A site that mixes charged side chains, small hydrophobic patches and exposed loop backbone poses an awkward chemical problem: a binder has to cover the nonpolar surface while finding partners for the polar groups it takes out of water. The target here, an ANTAR domain-containing protein from Rhodospirillales, presents such a mixture across its helices and loops. The binder is an antibody Fv.

The target sequence, which may be one domain of the protein: MADRPTLDQEVLHWLRRRVGELMGRTGEAAIAAAPSAARLVLLKLGMPDLDTLEAAIATRWGVSLTLGASTDTIRDIAGAIVAGMQRKAAA

The starting design: VH: QVKLQQSGAEFVKAGASVKLSCKTSGYTFVRVRDHWVKQSPGQGLEWIGEIGIYSGSTNYNQKFKGKATLTVDKSSSTAYMHLNSLTSEDSAVYYCTSLQRKGASWGQGTTVTVSS VL: DIELTQSPLSLPVSLGDQASISCTSSQSLLNNNGNTFLHWYLQKPGQSPKLLIYTASNRASGVPDRFSGSGSGTDFTLKISRVEAADLGIYFCSQDLEIPPTFGGGTKLEIK

Structure prediction before any mutation:
Amino acid sequence: MADRPTLDQEVLHWLRRRVGELMGRTGEAAIAAAPSAARLVLLKLGMPDLDTLEAAIATRWGVSLTLGASTDTIRDIAGAIVAGMQRKAAA
Amino acid sequence: QVKLQQSGAEFVKAGASVKLSCKTSGYTFVRVRDHWVKQSPGQGLEWIGEIGIYSGSTNYNQKFKGKATLTVDKSSSTAYMHLNSLTSEDSAVYYCTSLQRKGASWGQGTTVTVSS
Amino acid sequence: DIELTQSPLSLPVSLGDQASISCTSSQSLLNNNGNTFLHWYLQKPGQSPKLLIYTASNRASGVPDRFSGSGSGTDFTLKISRVEAADLGIYFCSQDLEIPPTFGGGTKLEIK
């Protein structure tokens, strides 16, 4: 019997899919194109794609952050989204 | 804009240790990774290392392995850098920074002065 | 480690002059995704560094258009079309394609 996903798992899965879609992929191929350990800025994304992703994060999760730091991994960013949601809920 | 607030100046004796801090101000913004940069008087900038605020994962410049240890308190979004076995060569201004594109934030710097 | 070499080390100017600063990388900073991982910072006297240009040619938020970056591969240039007093300080190039990120030695822009 599969457990329901945690918030962490849900955010990471959403983020990987969204990144892969910006890279021009769909479905499971999108998720596979964006491994959780990948440095975001090294993926096949232009700088405008990072702006689009920031907006998507704000719309979907209500969290403001700036992307494109040199070594940020997708896993790091997912963790920051979760933390931002938790801080907002506690306020 | 993320604002980074660093701890105050340190005046310490050779052989001692110091722990510097870097806190994100403004609870509506999140910081993904924290980076530390050393600036010696009249010198360029040297990257020390980085830590994921929420992952805790680290990377160090080989030159600073054994000198610097990075830690984080996730609940306060505060990053720390511990410098051990201080010598006069460690006297410098230490910055924390997000190294983000188009809006990179740098803390105000913490001066460490090591006396013999 | 990727070495960045800046020239000149000191650049005396009169206000209103055009200024040009060079940064040369020991290896290409162009990634397979087409992005170039060369950035420019300004450190004004008594202040921390502030990002001016990212990915060779993109101005950071709030940076006036008299600042422009150009270059490819290993050779990069920062230009200031009309120097103002607020532009004085030390300019650093940096790369973050490879770990460790590295910085150039700096170019001091100062009044003649």

Every structure and every effect on binding described here is computed rather than measured, reflecting how a predictive model judges the interface. Binder residues carry H: for the heavy chain or L: for the light chain, and residues without a prefix belong to the target. Numbering runs sequentially along each chain and follows no antibody scheme. Each round alters the current lead, which at first is the starting design, and its changes are kept only if the prediction improves.

Round 1 changes L:Asn33 to Gln, L:Asn35 to Leu and L:Asp96 to Phe, and the result is computed to be unfavorable. In CDR-L1, L:Asn33 originally hydrogen bonds to the backbone of Val41 and Leu43, and L:Asn35 to that of Leu45. Their replacements merely rest against the target, Gln on Lys44 and Leu on Gly46 and Met47. In CDR-L3, L:Phe96 still touches Ser70, but the loop's backbone bonds to Arg39 disappear. Leaving these polar groups unpaired is a plausible cost.

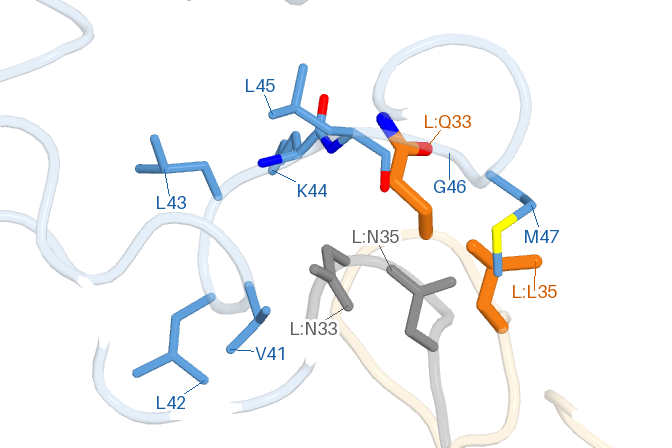
L:Asn33 to Gln and L:Asn35 to Leu beside Val41 through Met47, with old side chains gray, new ones orange and target residues blue. Dashes in these pictures mark polar contacts in a single prediction; the text counts only contacts that most of the models share.

Round 2 changes H:Val30 to Asn, H:Val32 to Met and L:Phe37 to Tyr. The modelled interface deteriorates sharply. In the current lead, the two CDR-H1 valines lie against the target, H:Val30 on Val63, Leu65 and Ala80, and H:Val32 on Asp72, Asp76 and Ile77, while L:Phe37 covers Val41 and Leu42. The variant cannot be placed reliably, so its contacts are unknown, though a polar amide seems a poor match for the nonpolar surroundings of H:Val30.

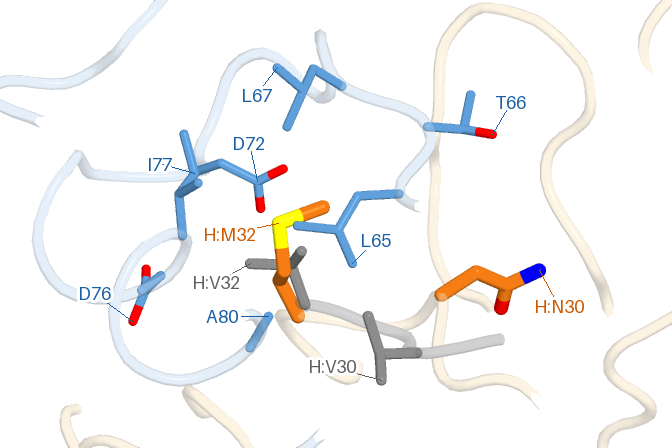
H:Val30 to Asn and H:Val32 to Met, shown with Leu65, Asp72, Asp76, Ile77 and Ala80.

Round 3, H:Tyr27 to Thr with H:Phe29 to Tyr, leaves the prediction essentially level, and neither change is kept. Thr gives up only a glancing contact with Arg87. H:Tyr29 trades the phenylalanine's contact with Ser64 and its backbone bond to Arg87 for packing against Leu65 and Thr66 and a hydrogen bond to the Thr66 backbone. The gains and losses in CDR-H1 may simply cancel.

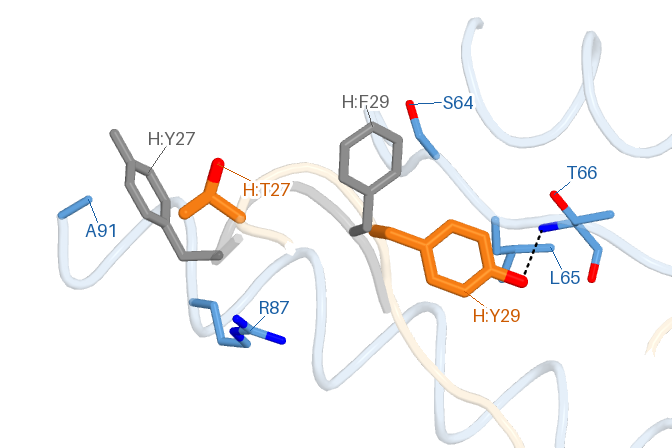
H:Tyr27 to Thr and H:Phe29 to Tyr near Ser64, Leu65, Thr66 and Arg87.

In round 4, H:Glu50 to Pro, H:Tyr54 to Ser and L:Leu97 to Tyr come out far behind in the prediction. In CDR-H2, proline loses the glutamate's hydrogen bond and packing with Thr71. Serine bonds to the Gly79 backbone but no longer covers Ala80 and Ala83, small helix residues that make a good seat for a ring. L:Tyr97 only grazes Arg39, where the leucine's backbone makes a hydrogen bond. Any of these losses could contribute.

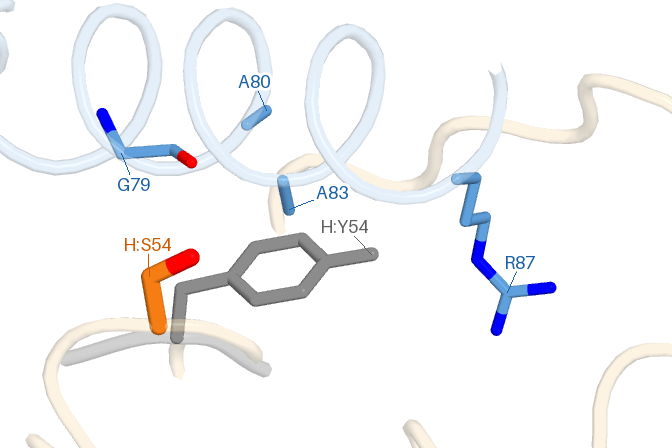
H:Tyr54 to Ser opposite Gly79, Ala80, Ala83 and Arg87.

Round 5 changes H:Leu99 to Phe, L:Asn58 to Met and L:Asp96 to Phe. The modelled interface improves, and all three enter the current lead. Their own contacts explain little: H:Phe99 in CDR-H3 still skims Gly68 and Ala69, L:Met58 in CDR-L2 still has no steady partner, and L:Phe96 keeps the aspartate's contact with Ser70 and backbone bond to Arg39. Elsewhere, H:His35 gains a hydrogen bond to Thr71 and H:Lys102 a salt bridge to Glu54, although CDR-H1 loses contacts with Val63 and Arg87. The benefit may therefore be indirect. L:Phe96 also appears in round 1, a reminder that a group's outcome is no verdict on each member.

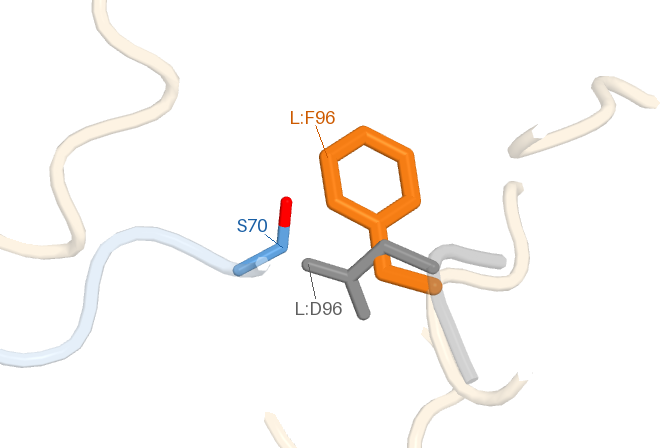
L:Asp96 to Phe next to Ser70.

Round 6 pairs H:Phe29 to Leu with H:Arg33 to Asp and is computed to be unfavorable. Leucine preserves the ring's contacts with Ser64 and Leu65, so suspicion falls on the charge reversal. H:Arg33 in CDR-H1 forms a salt bridge with Asp76, whereas aspartate puts a negative charge close to both Asp72 and Asp76, probably turning attraction into repulsion.

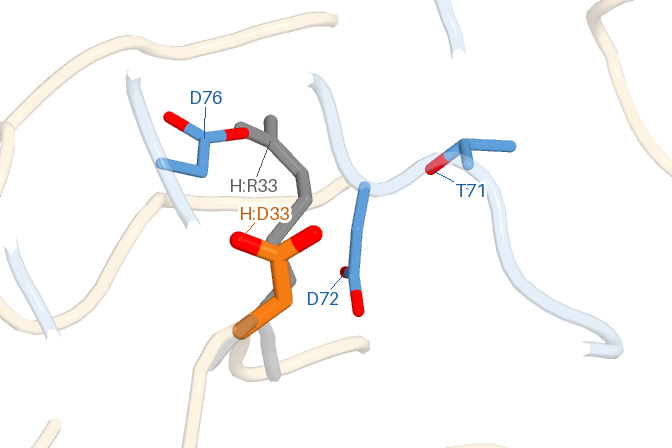
H:Arg33 to Asp alongside Thr71, Asp72 and Asp76.

Round 7 brings L:Phe37 to Ser, L:Tyr54 to Gly and L:Ile99 to His, and the design falls far behind in the prediction. In the current lead these residues meet Val41 and Leu42, Met47, and Thr71 respectively, with L:Tyr54 reaching in from the framework. None of the replacements holds a steady contact, and L:Asn31 also loses its bond to the Leu42 backbone. The likely lesson is that the light chain cannot shed this much nonpolar packing at once.

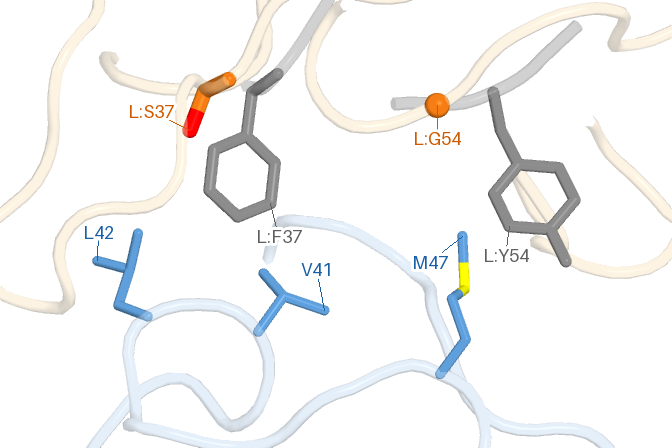
L:Phe37 to Ser and L:Tyr54 to Gly, shown with Val41, Leu42 and Met47.

With H:Tyr54 to Asp and L:Asn33 to Phe in round 8, the modelled interface deteriorates. Aspartate touches Gly79 but leaves Ala80 and Ala83. Phenylalanine lies against Leu43 and Lys44, yet its ring cannot reproduce the asparagine's hydrogen bonds to the backbone of Val41 and Leu43. These look like opposite mismatches: a charge facing nonpolar surface, and a hydrocarbon facing polar backbone.

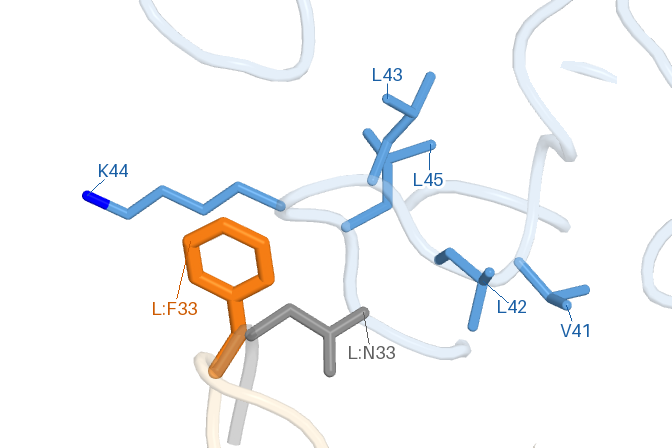
L:Asn33 to Phe beside the stretch from Val41 to Leu45.

Round 9 pairs H:Phe29 to Tyr with L:Phe37 to Val and is computed to be favorable, so both join the current lead. Tyrosine keeps the contacts with Ser64 and Leu65, while valine holds Val41 and releases Leu42. The new contacts arise elsewhere: H:His35 hydrogen bonds to Ser70, H:Phe99 settles against that serine, and H:Tyr54 bonds to Arg87, at the cost of some packing by H:Val32 and H:Arg33. A smaller hydrophobic residue in CDR-L1 may let the Fv seat differently, but neither change is tested alone.

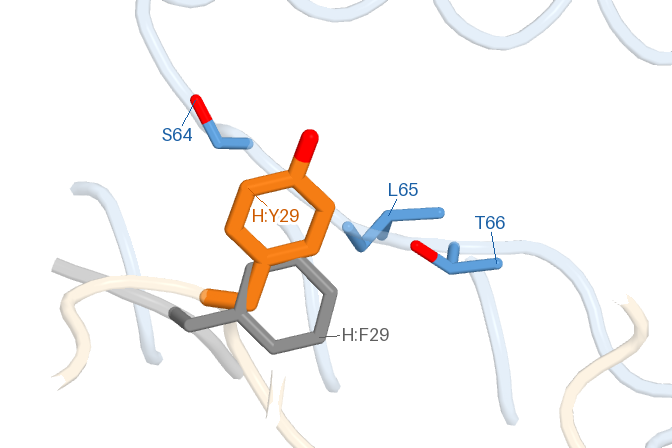
H:Phe29 to Tyr near Ser64, Leu65 and Thr66.

Round 10 changes H:Val30 to Ser, H:Val32 to Trp and H:Lys102 to Asn, a combination computed to be strongly unfavorable. No dependable arrangement of the complex emerges, so only the old contacts offer clues. The valines fit against Val63, Asp72, Asp76 and Ala80, and H:Lys102 in CDR-H3 forms salt bridges with Asp51 and Glu54. Reduced hydrophobic contact, crowding by tryptophan and the missing charge are all candidates.

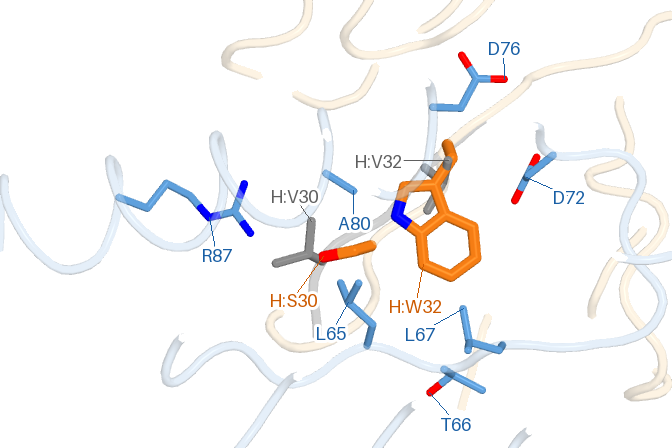
H:Val30 to Ser and H:Val32 to Trp, shown with Leu65, Asp72, Asp76 and Ala80.

In round 11, H:Val30 to Thr, H:Lys102 to Ser and L:Phe96 to Glu come out far behind in the prediction, again without a trustworthy placement. Threonine nearly matches valine in shape but would bring a hydroxyl toward Val63 and Ala80. The other changes remove the lysine's charge and replace the ring beside Ser70 with an acid, making the binder more negative, which may suit this site's carboxylates poorly.

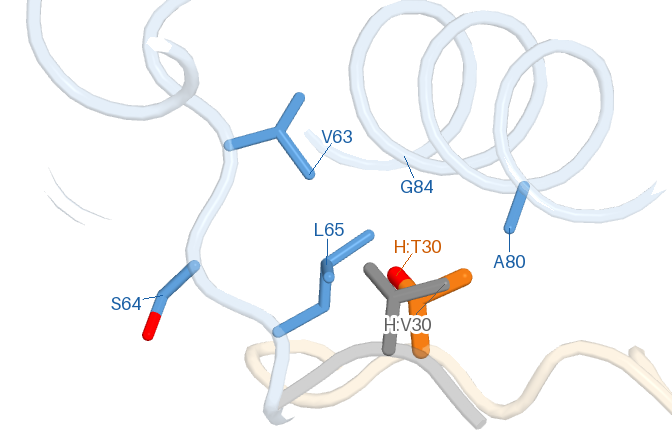
H:Val30 to Thr among Val63, Ser64, Leu65, Ala80 and Gly84.

Round 12 changes H:Tyr54 to Phe, H:Phe99 to Ile and L:Met58 to Tyr. The modelled interface deteriorates. H:Phe54 still covers Ala80 and Ala83 but, lacking the hydroxyl, makes no bond to Arg87. H:Ile99 stays against Ser70 while its backbone bond moves there from Ala69, and neighboring H:Gln100 loses its bond to the Thr66 backbone. L:Tyr58 touches Met47, whereas the methionine by now reaches Gly46 as well. Several modest losses may be adding up.

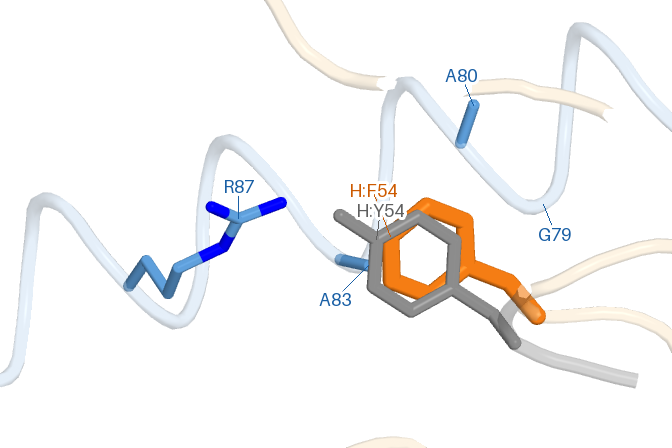
H:Tyr54 to Phe facing Gly79, Ala80, Ala83 and Arg87.

Round 13 returns L:Val37 to Phe and changes L:Phe96 to Tyr, and the pair comes out behind in the prediction. The restored ring regains Leu42, while L:Tyr96 keeps the backbone bond to Arg39 but leaves Ser70. H:His35 and H:Phe99 also lose the Ser70 contacts acquired in round 9. This fits the idea that L:Val37 helps the Fv close around that serine, although the added tyrosine hydroxyl could equally be responsible.

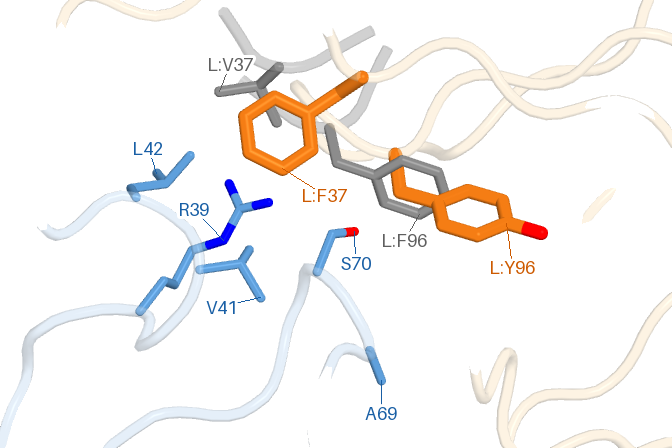
L:Val37 to Phe and L:Phe96 to Tyr, shown with Arg39, Val41, Leu42, Ala69 and Ser70.

Round 14 combines H:Phe99 to Ser, H:Arg101 to Gly and L:Asn31 to Pro, and is computed to be highly unfavorable. H:Arg101 shows how much a single arginine can do: it lies against Met47 and Leu50, forms salt bridges with Asp51 and Glu54, and bonds to the backbone of Leu50 and Leu67. Glycine only brushes Ala69. H:Ser99 scarcely reaches the target and H:Gln100 lets go of Thr66, suggesting that much of CDR-H3 disengages. L:Pro31 still touches Leu42 but loses the hydrogen bond.

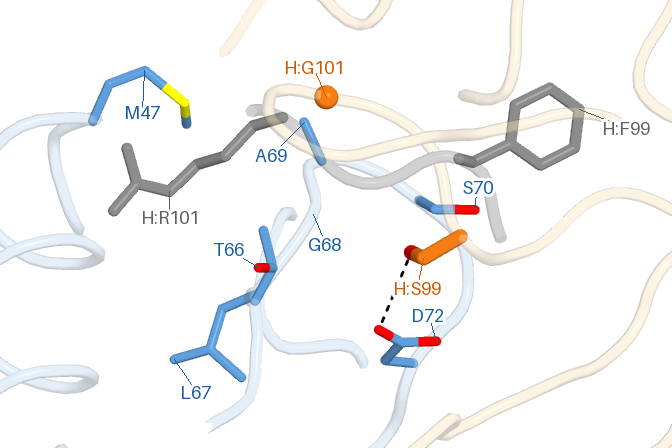
H:Arg101 to Gly and H:Phe99 to Ser near Met47 and the loop from Thr66 to Ser70.

With H:Phe99 to Trp and L:Gly34 to Ser in round 15, the modelled interface deteriorates severely. The contacts do not account for so large a drop. Tryptophan retains the backbone bond to Ala69 and the packing against Ser70, and L:Ser34 turns a faint contact with Lys44 into a backbone hydrogen bond. The visible losses are elsewhere, between H:His35 and Ser70 and between L:Met58 and Met47.

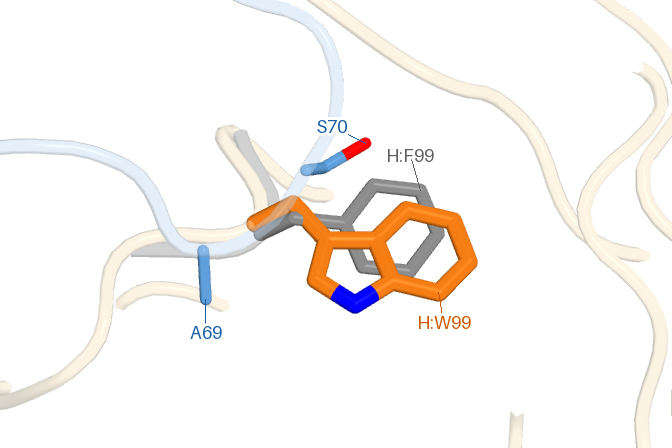
H:Phe99 to Trp beside Ala69 and Ser70.

Round 16 changes H:Glu50 to Tyr, L:Asn31 to Gly and L:Gly34 to Leu. It comes out behind in the prediction. Tyrosine touches Thr71 without the glutamate's hydrogen bond, though H:Arg33 now bonds to that threonine. In CDR-L1, L:Gly31 loses contact, L:Asn33 gives up its bond to the Leu42 backbone, and L:Leu34 only skims Leu42 and Lys44. H:His35 and H:Phe99 also leave Ser70, and the gains at Thr71 apparently fail to compensate.

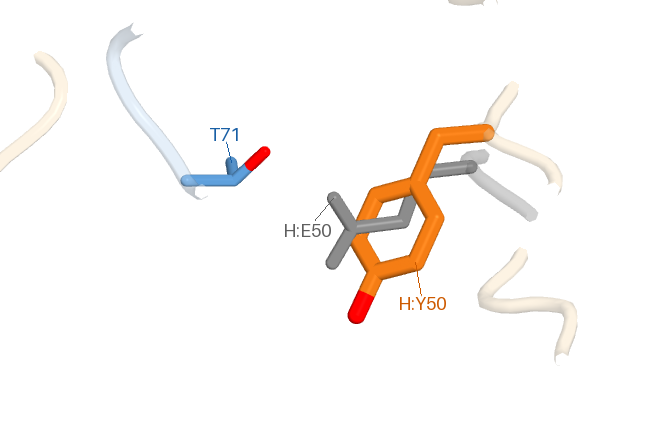
H:Glu50 to Tyr next to Thr71.

Round 17, H:Tyr54 to Lys with H:Phe99 to Thr, is computed to be very unfavorable. Lysine touches Gly79 and bonds to Gln86, abandoning the tyrosine's contacts with Ala80, Ala83 and Arg87, and its charge may be unwelcome near that arginine. Threonine stays against Ser70 but loses the backbone bond to Ala69. The loss of either ring could lie behind the result.

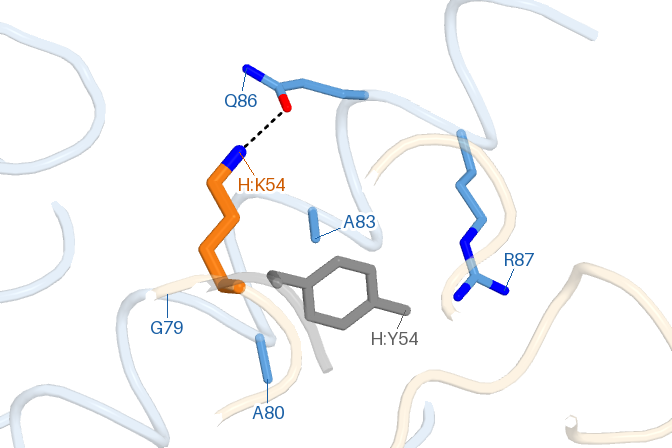
H:Tyr54 to Lys, shown with Gly79, Ala80, Ala83, Gln86 and Arg87.

The best design overall is the one from round 9, carrying H:Phe29 to Tyr, H:Leu99 to Phe, L:Phe37 to Val, L:Asn58 to Met and L:Asp96 to Phe. It comes out far ahead of the start in the prediction, and its interface is modelled with confidence.

Its sequence: VH: QVKLQQSGAEFVKAGASVKLSCKTSGYTYVRVRDHWVKQSPGQGLEWIGEIGIYSGSTNYNQKFKGKATLTVDKSSSTAYMHLNSLTSEDSAVYYCTSFQRKGASWGQGTTVTVSS VL: DIELTQSPLSLPVSLGDQASISCTSSQSLLNNNGNTVLHWYLQKPGQSPKLLIYTASMRASGVPDRFSGSGSGTDFTLKISRVEAADLGIYFCSQFLEIPPTFGGGTKLEIK

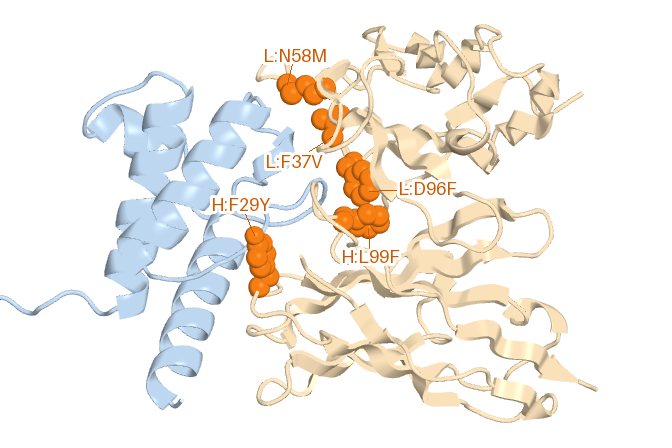
The whole final complex, with the target pale blue, the binder pale orange and side chains that differ from the start as orange spheres.

Because the changes come in groups, what this target wants at any single position remains an inference. The predictions favor positive charge opposite its acids: H:Arg101 and H:Lys102 at Asp51 and Glu54, and H:Arg33 at Asp76. Around Ala80 they favor compact hydrophobic residues, H:Val30 and H:Val32, together with H:Tyr54, whose ring covers the helix alanines while it hydrogen bonds to Arg87. The loop from Ala69 to Thr71 is best served by the rings of H:Phe99 and L:Phe96, the aliphatic L:Ile99, and hydrogen bonds from H:His35 and H:Glu50.

From Val41 to Met47, the predictions favor short amides for the exposed backbone, supplied by L:Asn31, L:Asn33 and L:Asn35, and nonpolar cover from L:Val37, L:Tyr54 and L:Met58. They disfavor designs that remove or reverse the positive charges, make the CDR-H1 valines polar or bulky, replace the CDR-L1 asparagines or L:Gly34, or strip away the light chain's packing. Designs that exchange H:Tyr54, or give H:Phe99 a smaller or larger substitute, are likewise predicted to bind less well.